The target was a STAS/SEC14 domain-containing protein from an unclassified Dokdonia, possibly a single domain of it.

Target sequence: MIIELNIADDTLGFVYENKIAQDGVNQVKAAIEKKLESHDKINIYLEDDDVDEIEIRAFIDHTFFDISYAKRINRLVIVSNRSWIRRVVRLKDLLMTSDVKAYSSKKRVDALCWVMKK

Starting nanobody, numbered sequentially along the chain: DVQLVESGGGLVQPGGSLRLSCAYSGSISFIFQIDWYRQAPGKERELVAGIALITGSSADSTNYADSVKGRFTISRDSAKNTVYLQMNSLKPEDTAVYYCNADAVRGGNEYTYWGQGTQVTVSS

Folding the sequences together gives this model.
Amino acid sequence: MIIELNIADDTLGFVYENKIAQDGVNQVKAAIEKKLESHDKINIYLEDDDVDEIEIRAFIDHTFFDISYAKRINRLVIVSNRSWIRRVVRLKDLLMTSDVKAYSSKKRVDALCWVMKK
Amino acid sequence: DVQLVESGGGLVQPGGSLRLSCAYSGSISFIFQIDWYRQAPGKERELVAGIALITGSSADSTNYADSVKGRFTISRDSAKNTVYLQMNSLKPEDTAVYYCNADAVRGGNEYTYWGQGTQVTVSS
């Protein structure tokens, strides 16, 4: 399941619950594409709320989507307690022109402050 | 820019129930946490319950003071921008002014806001 948060006019948040699956990834992609109809660049907050299952193809699809839209993303923050997900984020930061950061769940307020900064 | 409106307080007998409401809004701030505090006469304000608004699915999104665990439940209705405190099995020691408190982010900085409070009185 995916929870969508309108964090600010130019900032979208998404929380994956229970499972990272293709239907949730498709919802995230659609919401981002819709916001980009009215904004040149956006900020994105993504959280893995201790999901039980991760479909690897869906995770890869989301990762490629973020990279493909790097010029339309100003800041991307990822919140996860899974260290391997946070390591993938470090690789995204090297590959994207966007600013990309990762935080553990206990640091989610720091993540919000960072993604919303002016 | 953040506004908090509490309601639902009143007079109730011991063992009774009340539901408090906190309606929240902010035009340029993202509210990520709502807490209920209470203050009895002559006492310091104390945390009662809290709920995180950026995750809503697990026990980790809510927390309670030991004195109210099992009796009070915090919840939200995001469609109505409202957080509830369901108070069951009320005791005279629960008598206090109850305050809604919000933490928000605006422009990369964290801010805290308070409501005006609502009186809860538990009396025979």

All structures and binding effects described here were computed, and none was measured in a laboratory.

The first mutant was F30→G + F32→Q + G108→K. In the nanobody's CDR1, F30 had rested against target I7, L112 and M116, and F32 against target V109. G108, in CDR3, had only grazed target C113, M116 and K117. Binding-wise, the mutant was predicted to be severely impaired, and the starting design remained the reference. No reliable pose emerged. Stripping two aromatic rings from a hydrophobic surface was a likely cause, although the lysine may have contributed.

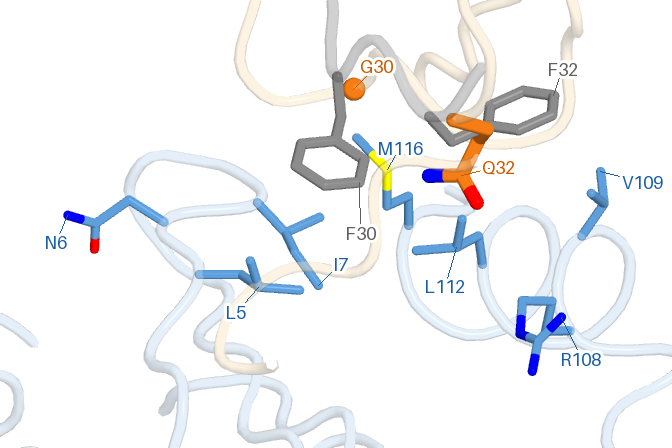
F30→G + F32→Q overlaid on the earlier pose near target I7, V109, L112 and M116, with old side chains gray, new ones orange and target residues blue. Only one of the repeated predictions is pictured each time, with dashes for its possible hydrogen bonds; some don't hold up in repeat predictions, and the text doesn't count them.

Next came S58→Q + G107→N. S58, in CDR2, had made no lasting contact, while G107, in CDR3, had brushed target M116, K117 and K118. Introducing the pair gave much looser predicted binding, and it was dropped. The complex could not be modelled with confidence, which the sparse original contacts did not explain.

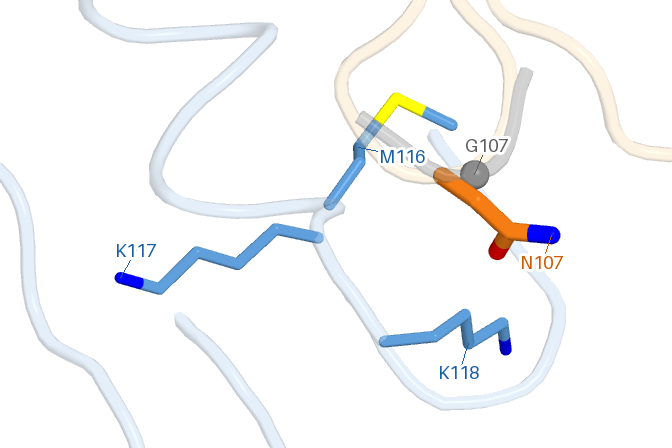
G107→N overlaid on the earlier pose, beside target M116, K117 and K118.

S57→K + G107→Q changed the same glycine, along with a CDR2 serine that had made a backbone hydrogen bond to target E17. This counted as an upgrade to predicted binding and became the reference. K57 kept that bond, lay against target D49 and hydrogen-bonded to the backbone of target D49 and D50. Q107 still made only glancing contact, so the gain probably came from a long, positive side chain reaching an acidic loop.

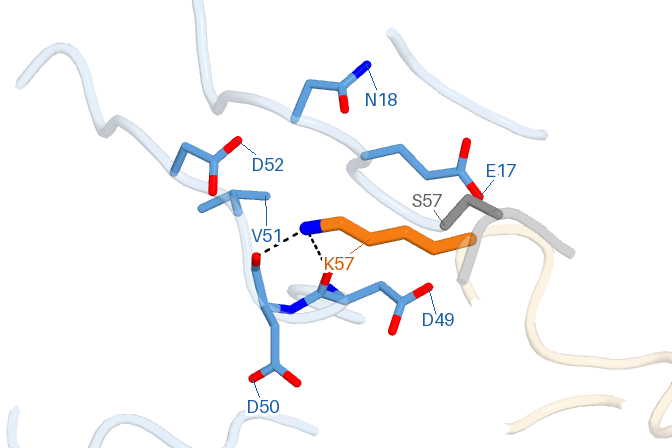
S57→K among target E17, D49 and D50.

In I28→S + T55→F + G56→I, CDR1 residue I28 had no steady partner. In CDR2, T55 had hydrogen-bonded to target D49, and G56 had skimmed target I3, E17 and D49. Modelled binding was badly impaired, and the reference stood. S28 made no steady contact either, F55 leaned on target D49 and R108, and I56 met target I3. The T55 bond was gone, as were the nanobody's F30 contact with target L5 and its K57 bond to target E17. The bulky ring may have displaced the loop.

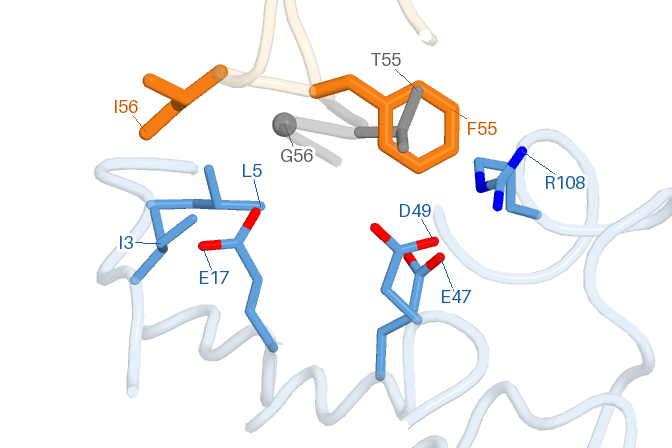
T55→F + G56→I near target I3, D49 and R108.

F32→Y + T55→G + G56→I revisited those CDR2 positions beside target D49 and also changed F32, which in the reference lay against target V109 and L112. With these mutations came tighter predicted binding, and all three were carried forward. Y32 held the same hydrophobic contacts, G55 hardly met the target, and I56 made a backbone hydrogen bond to target D49. Nanobody K57 traded its bond to target E17 for a backbone bond to D49, contact with D50 and a salt bridge to D52, while nanobody I54 left target R108 and L112. Since I56 had also appeared in the preceding mutant, the flexible glycine at 55 may have been what let CDR2 settle against the acidic loop.

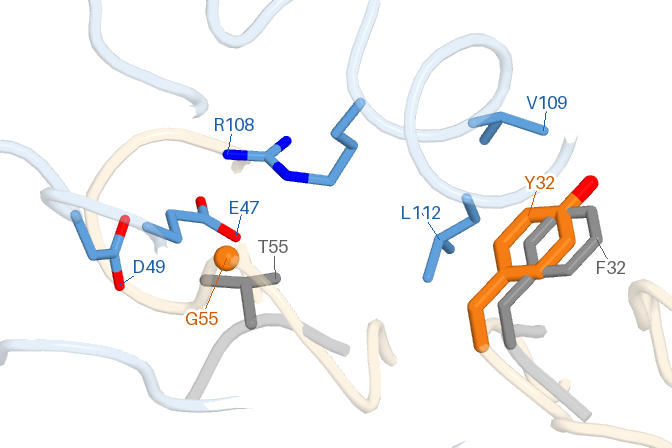
F32→Y + T55→G with target D49, R108, V109 and L112.

Y32→F + I56→D altered the ring on target V109 and L112 and the residue backbone-bonded to target D49. It amounted to a steep downgrade in predicted binding and was discarded. No dependable pose was found. Phenylalanine had served at 32 before, so suspicion fell on the aspartate, whose negative charge would be repelled by target D49.

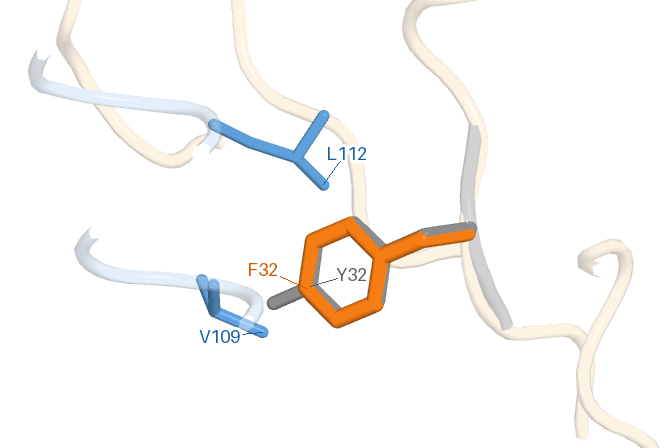
Y32→F overlaid on the earlier pose, next to target V109 and L112.

The next mutant was G55→F + V105→I + Q107→G. G55 had lightly touched target E47, D49 and R108. In CDR3, V105 had sat against target L112, C113 and M116, and Q107 against target K118. In binding terms, it was predicted to be heavily impaired and was not kept. I105 preserved the valine's contacts, G107 gave up the close contact with target K118, and F55 reached target R108. Nanobody I56 and K57 lost their backbone bonds to target D49, and F30 left target L5. A ring at 55 again seemed to unseat CDR2.

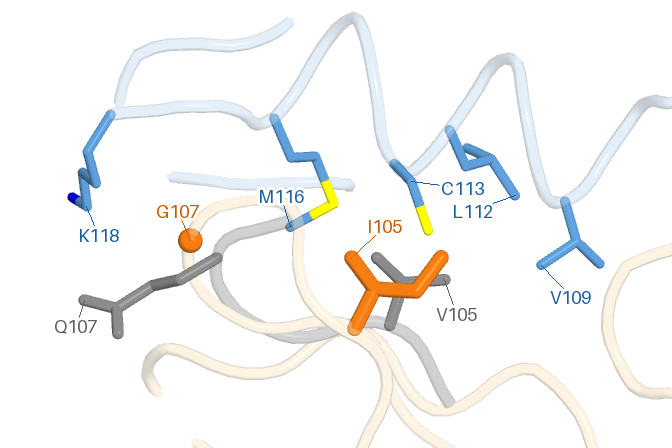
V105→I + Q107→G near target L112, C113, M116 and K118.

G55→A + K57→F + Q107→G replaced the lightly touching glycine, the lysine engaged with target D49, D50 and D52, and the glutamine on target K118. Making these changes loosened predicted binding greatly, leaving the reference in place. There was no trustworthy pose. Phenylalanine could supply neither the lysine's charge nor its side-chain hydrogen bonding, a plausible cause that could not be separated from the other mutations.

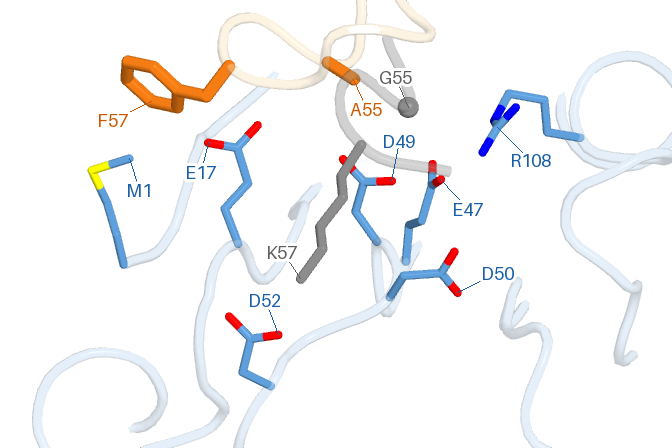
K57→F + G55→A overlaid on the earlier pose, near target D49, D50, D52 and R108.

For F30→Y + G55→Q + I56→Y, the old phenylalanine had covered target L5, I7, L112 and M116, G55 had made only faint contact, and I56 had been backbone-bonded to target D49. The set was a downgrade to computed binding and was put aside. Y30 exchanged target L5 for N6, Q55 hydrogen-bonded to target R108, and Y56 lay on target I3 and L5. Nanobody I54 regained target L112 and K57 bonded to the backbone of target D49. However, K57 lost its contact with target D50 and its salt bridge to D52, and the backbone bonds to D49 from nanobody positions 56 and 58 disappeared. The new contacts apparently did not repay the weaker hold on the acidic loop.

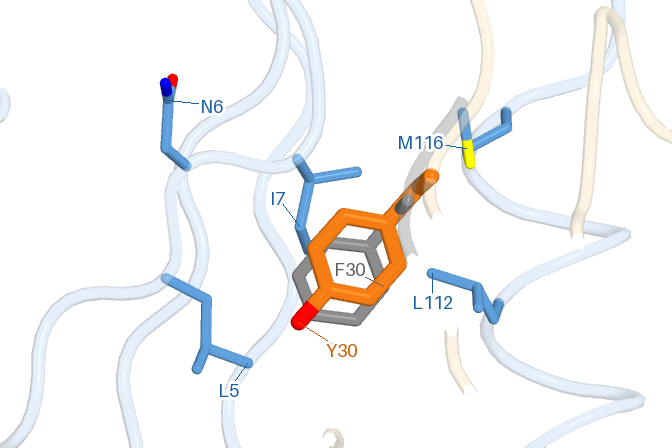
F30→Y beside target L5, N6, I7, L112 and M116.

Then came Q33→R + K57→R + E110→P. Q33, in CDR1, had no steady contact, and K57 had gripped target D49, D50 and D52. E110, in CDR3, had touched target V109 and C113 while sitting near the like-charged target D110. Binding was predicted to be improved, and this mutant became the reference. R57 retained the backbone bond to target D49 and the salt bridge to D52, and hydrogen-bonded to target N18 instead of D50. P110 rested on target C113, and R33 found no steady partner. Arginine's broad hydrogen-bonding head and the removal of a charge repulsion could both have helped.

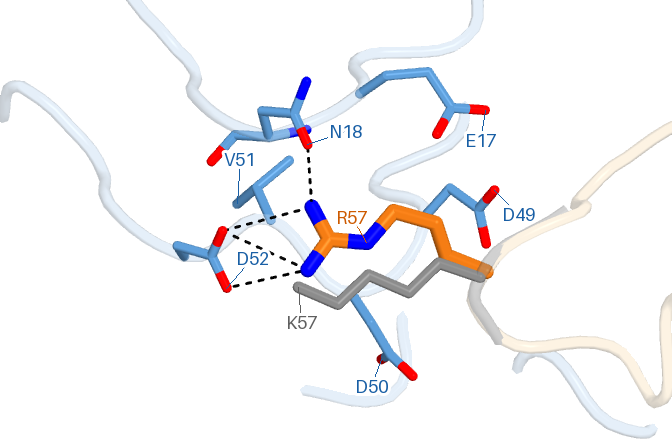
K57→R with target N18, D49, D50 and D52.

Q107→E + G108→K changed the glutamine lying on target K118 and a glycine whose backbone by then hydrogen-bonded to that of target M116. Once they were introduced, modelled binding was far looser, so neither was retained. No convincing pose remained. Glutamate might have been expected to suit the nearby target lysines, whereas a lysine at 108 could have repelled them or disturbed the close backbone approach.

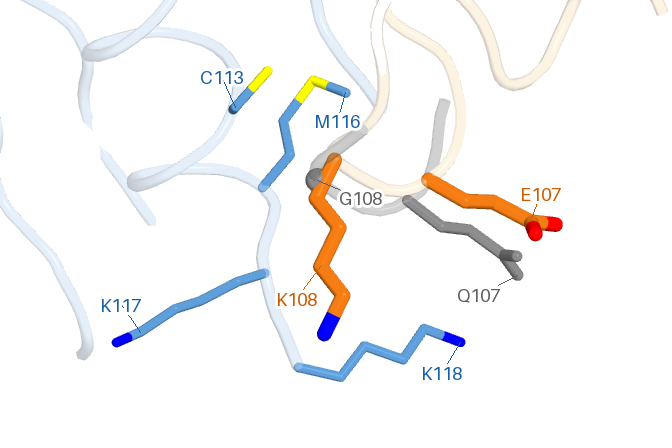
G108→K + Q107→E near target M116, K117 and K118.

In I56→Y + R57→Q + N109→M, I56 had bonded to target D49, R57 to target N18, D49 and D52, and CDR3 residue N109 had just brushed target C113. This was a step down for predicted binding, and the reference was unchanged. Y56 moved to target I3, and Q57 kept the backbone bond to D49 and bonded to target E17, but formed no salt bridge. M109 remained peripheral. Nanobody I54 picked up target L112, while Q107 lost target K118. Giving up the positive charge and the backbone bond at 56 probably accounted for the decline.

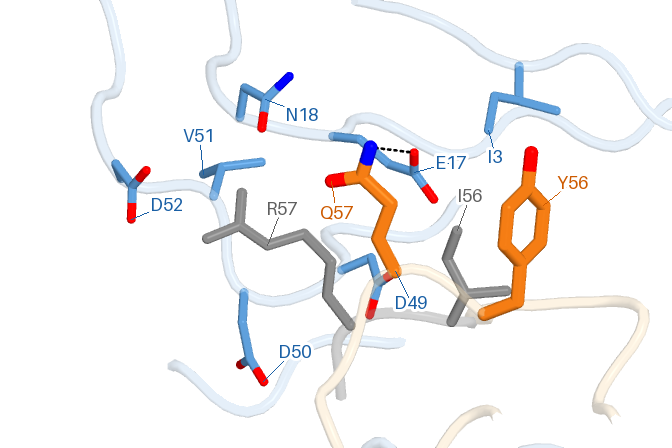
R57→Q + I56→Y near target I3, E17, D49 and D52.

Y32→L + R57→T replaced the ring on target V109 and L112 and the arginine spanning target N18, D49 and D52. As for binding, the mutant was predicted to be greatly impaired and was not adopted. Its placement was uncertain. Threonine was presumably too short, as well as uncharged, to replace the salt bridge, and leucine may have covered the hydrophobic surface less well.

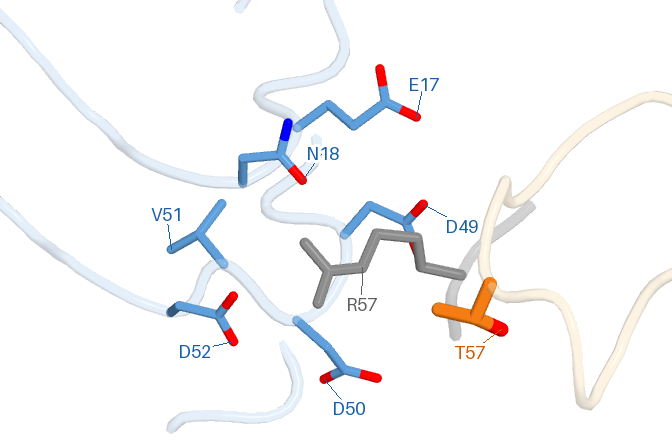
R57→T beside target N18, D49 and D52.

G55→Y + G108→M + N109→W enlarged the glycine near target E47, D49 and R108, the glycine bonded to target M116, and the asparagine grazing target C113. Introducing them led to much weaker predicted binding, and the reference held. The mutant had no reliable pose. Large side chains at both glycines may have crowded the interface or restricted the loops' shapes.

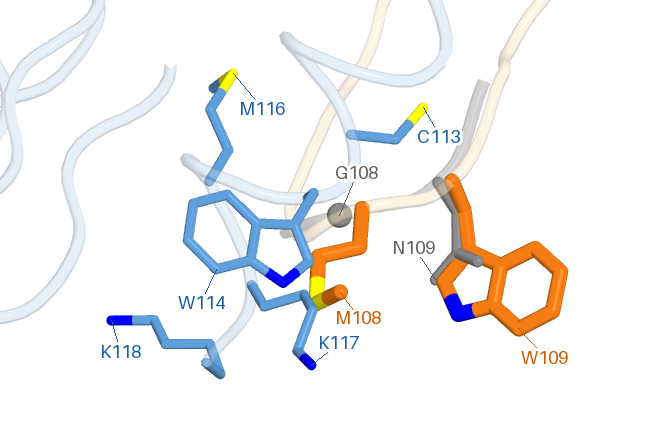
G108→M + N109→W overlaid on the earlier pose, near target C113, M116 and K117.

In F30→H + I54→V + G108→F, F30 had lain on target I7, L112 and M116, CDR2 residue I54 on target L5 and Y45, and G108 had been bonded to the backbone of target M116. The combination was a major downgrade to predicted binding and was abandoned. It could not be placed confidently. A more polar ring at 30, a shorter side chain at 54 and bulk at 108 were all plausible causes.

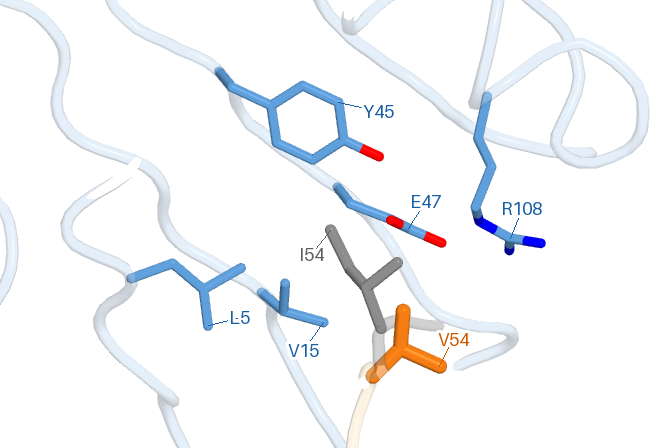
I54→V overlaid on the earlier pose, beside target L5 and Y45.

The best design was the reference established by Q33→R + K57→R + E110→P. Relative to the start it carried F32→Y + Q33→R + T55→G + G56→I + S57→R + G107→Q + E110→P, and it was predicted to bind far better, with a confidently modelled interface.

Final sequence: DVQLVESGGGLVQPGGSLRLSCAYSGSISFIYRIDWYRQAPGKERELVAGIALIGIRSADSTNYADSVKGRFTISRDSAKNTVYLQMNSLKPEDTAVYYCNADAVRQGNPYTYWGQGTQVTVSS

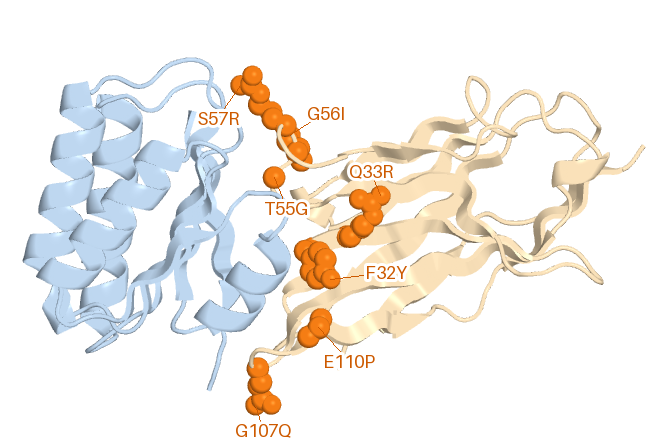
The whole final complex, with the target pale blue, the nanobody pale orange and side chains that differ from the start as orange spheres.

Because mutations always came in groups, preferences at individual positions remained inferences. On the target's hydrophobic surface, the predictions favored aromatic nanobody residues F30, against I7, L112 and M116, and Y32, against V109 and L112. Nonpolar residues completed the cover, with nanobody V105 on target L112, C113 and M116, P110 on target C113, and I54 on target L5 and Y45.

At the target's acidic loop, the predictions favored a long, positive side chain at nanobody position 57 to pair with D52, supported by backbone bonds from nanobody I56, R57 and S58 to D49. S58 also bonded to target R108. Near the target's C-terminus, they favored nanobody Q107 against K118 and G108 against the M116 backbone. They disfavored replacing the nanobody's glycines at 55 and 108, removing the ring at 32, substituting F30, placing aspartate or tyrosine at 56, and giving up the positive charge at 57.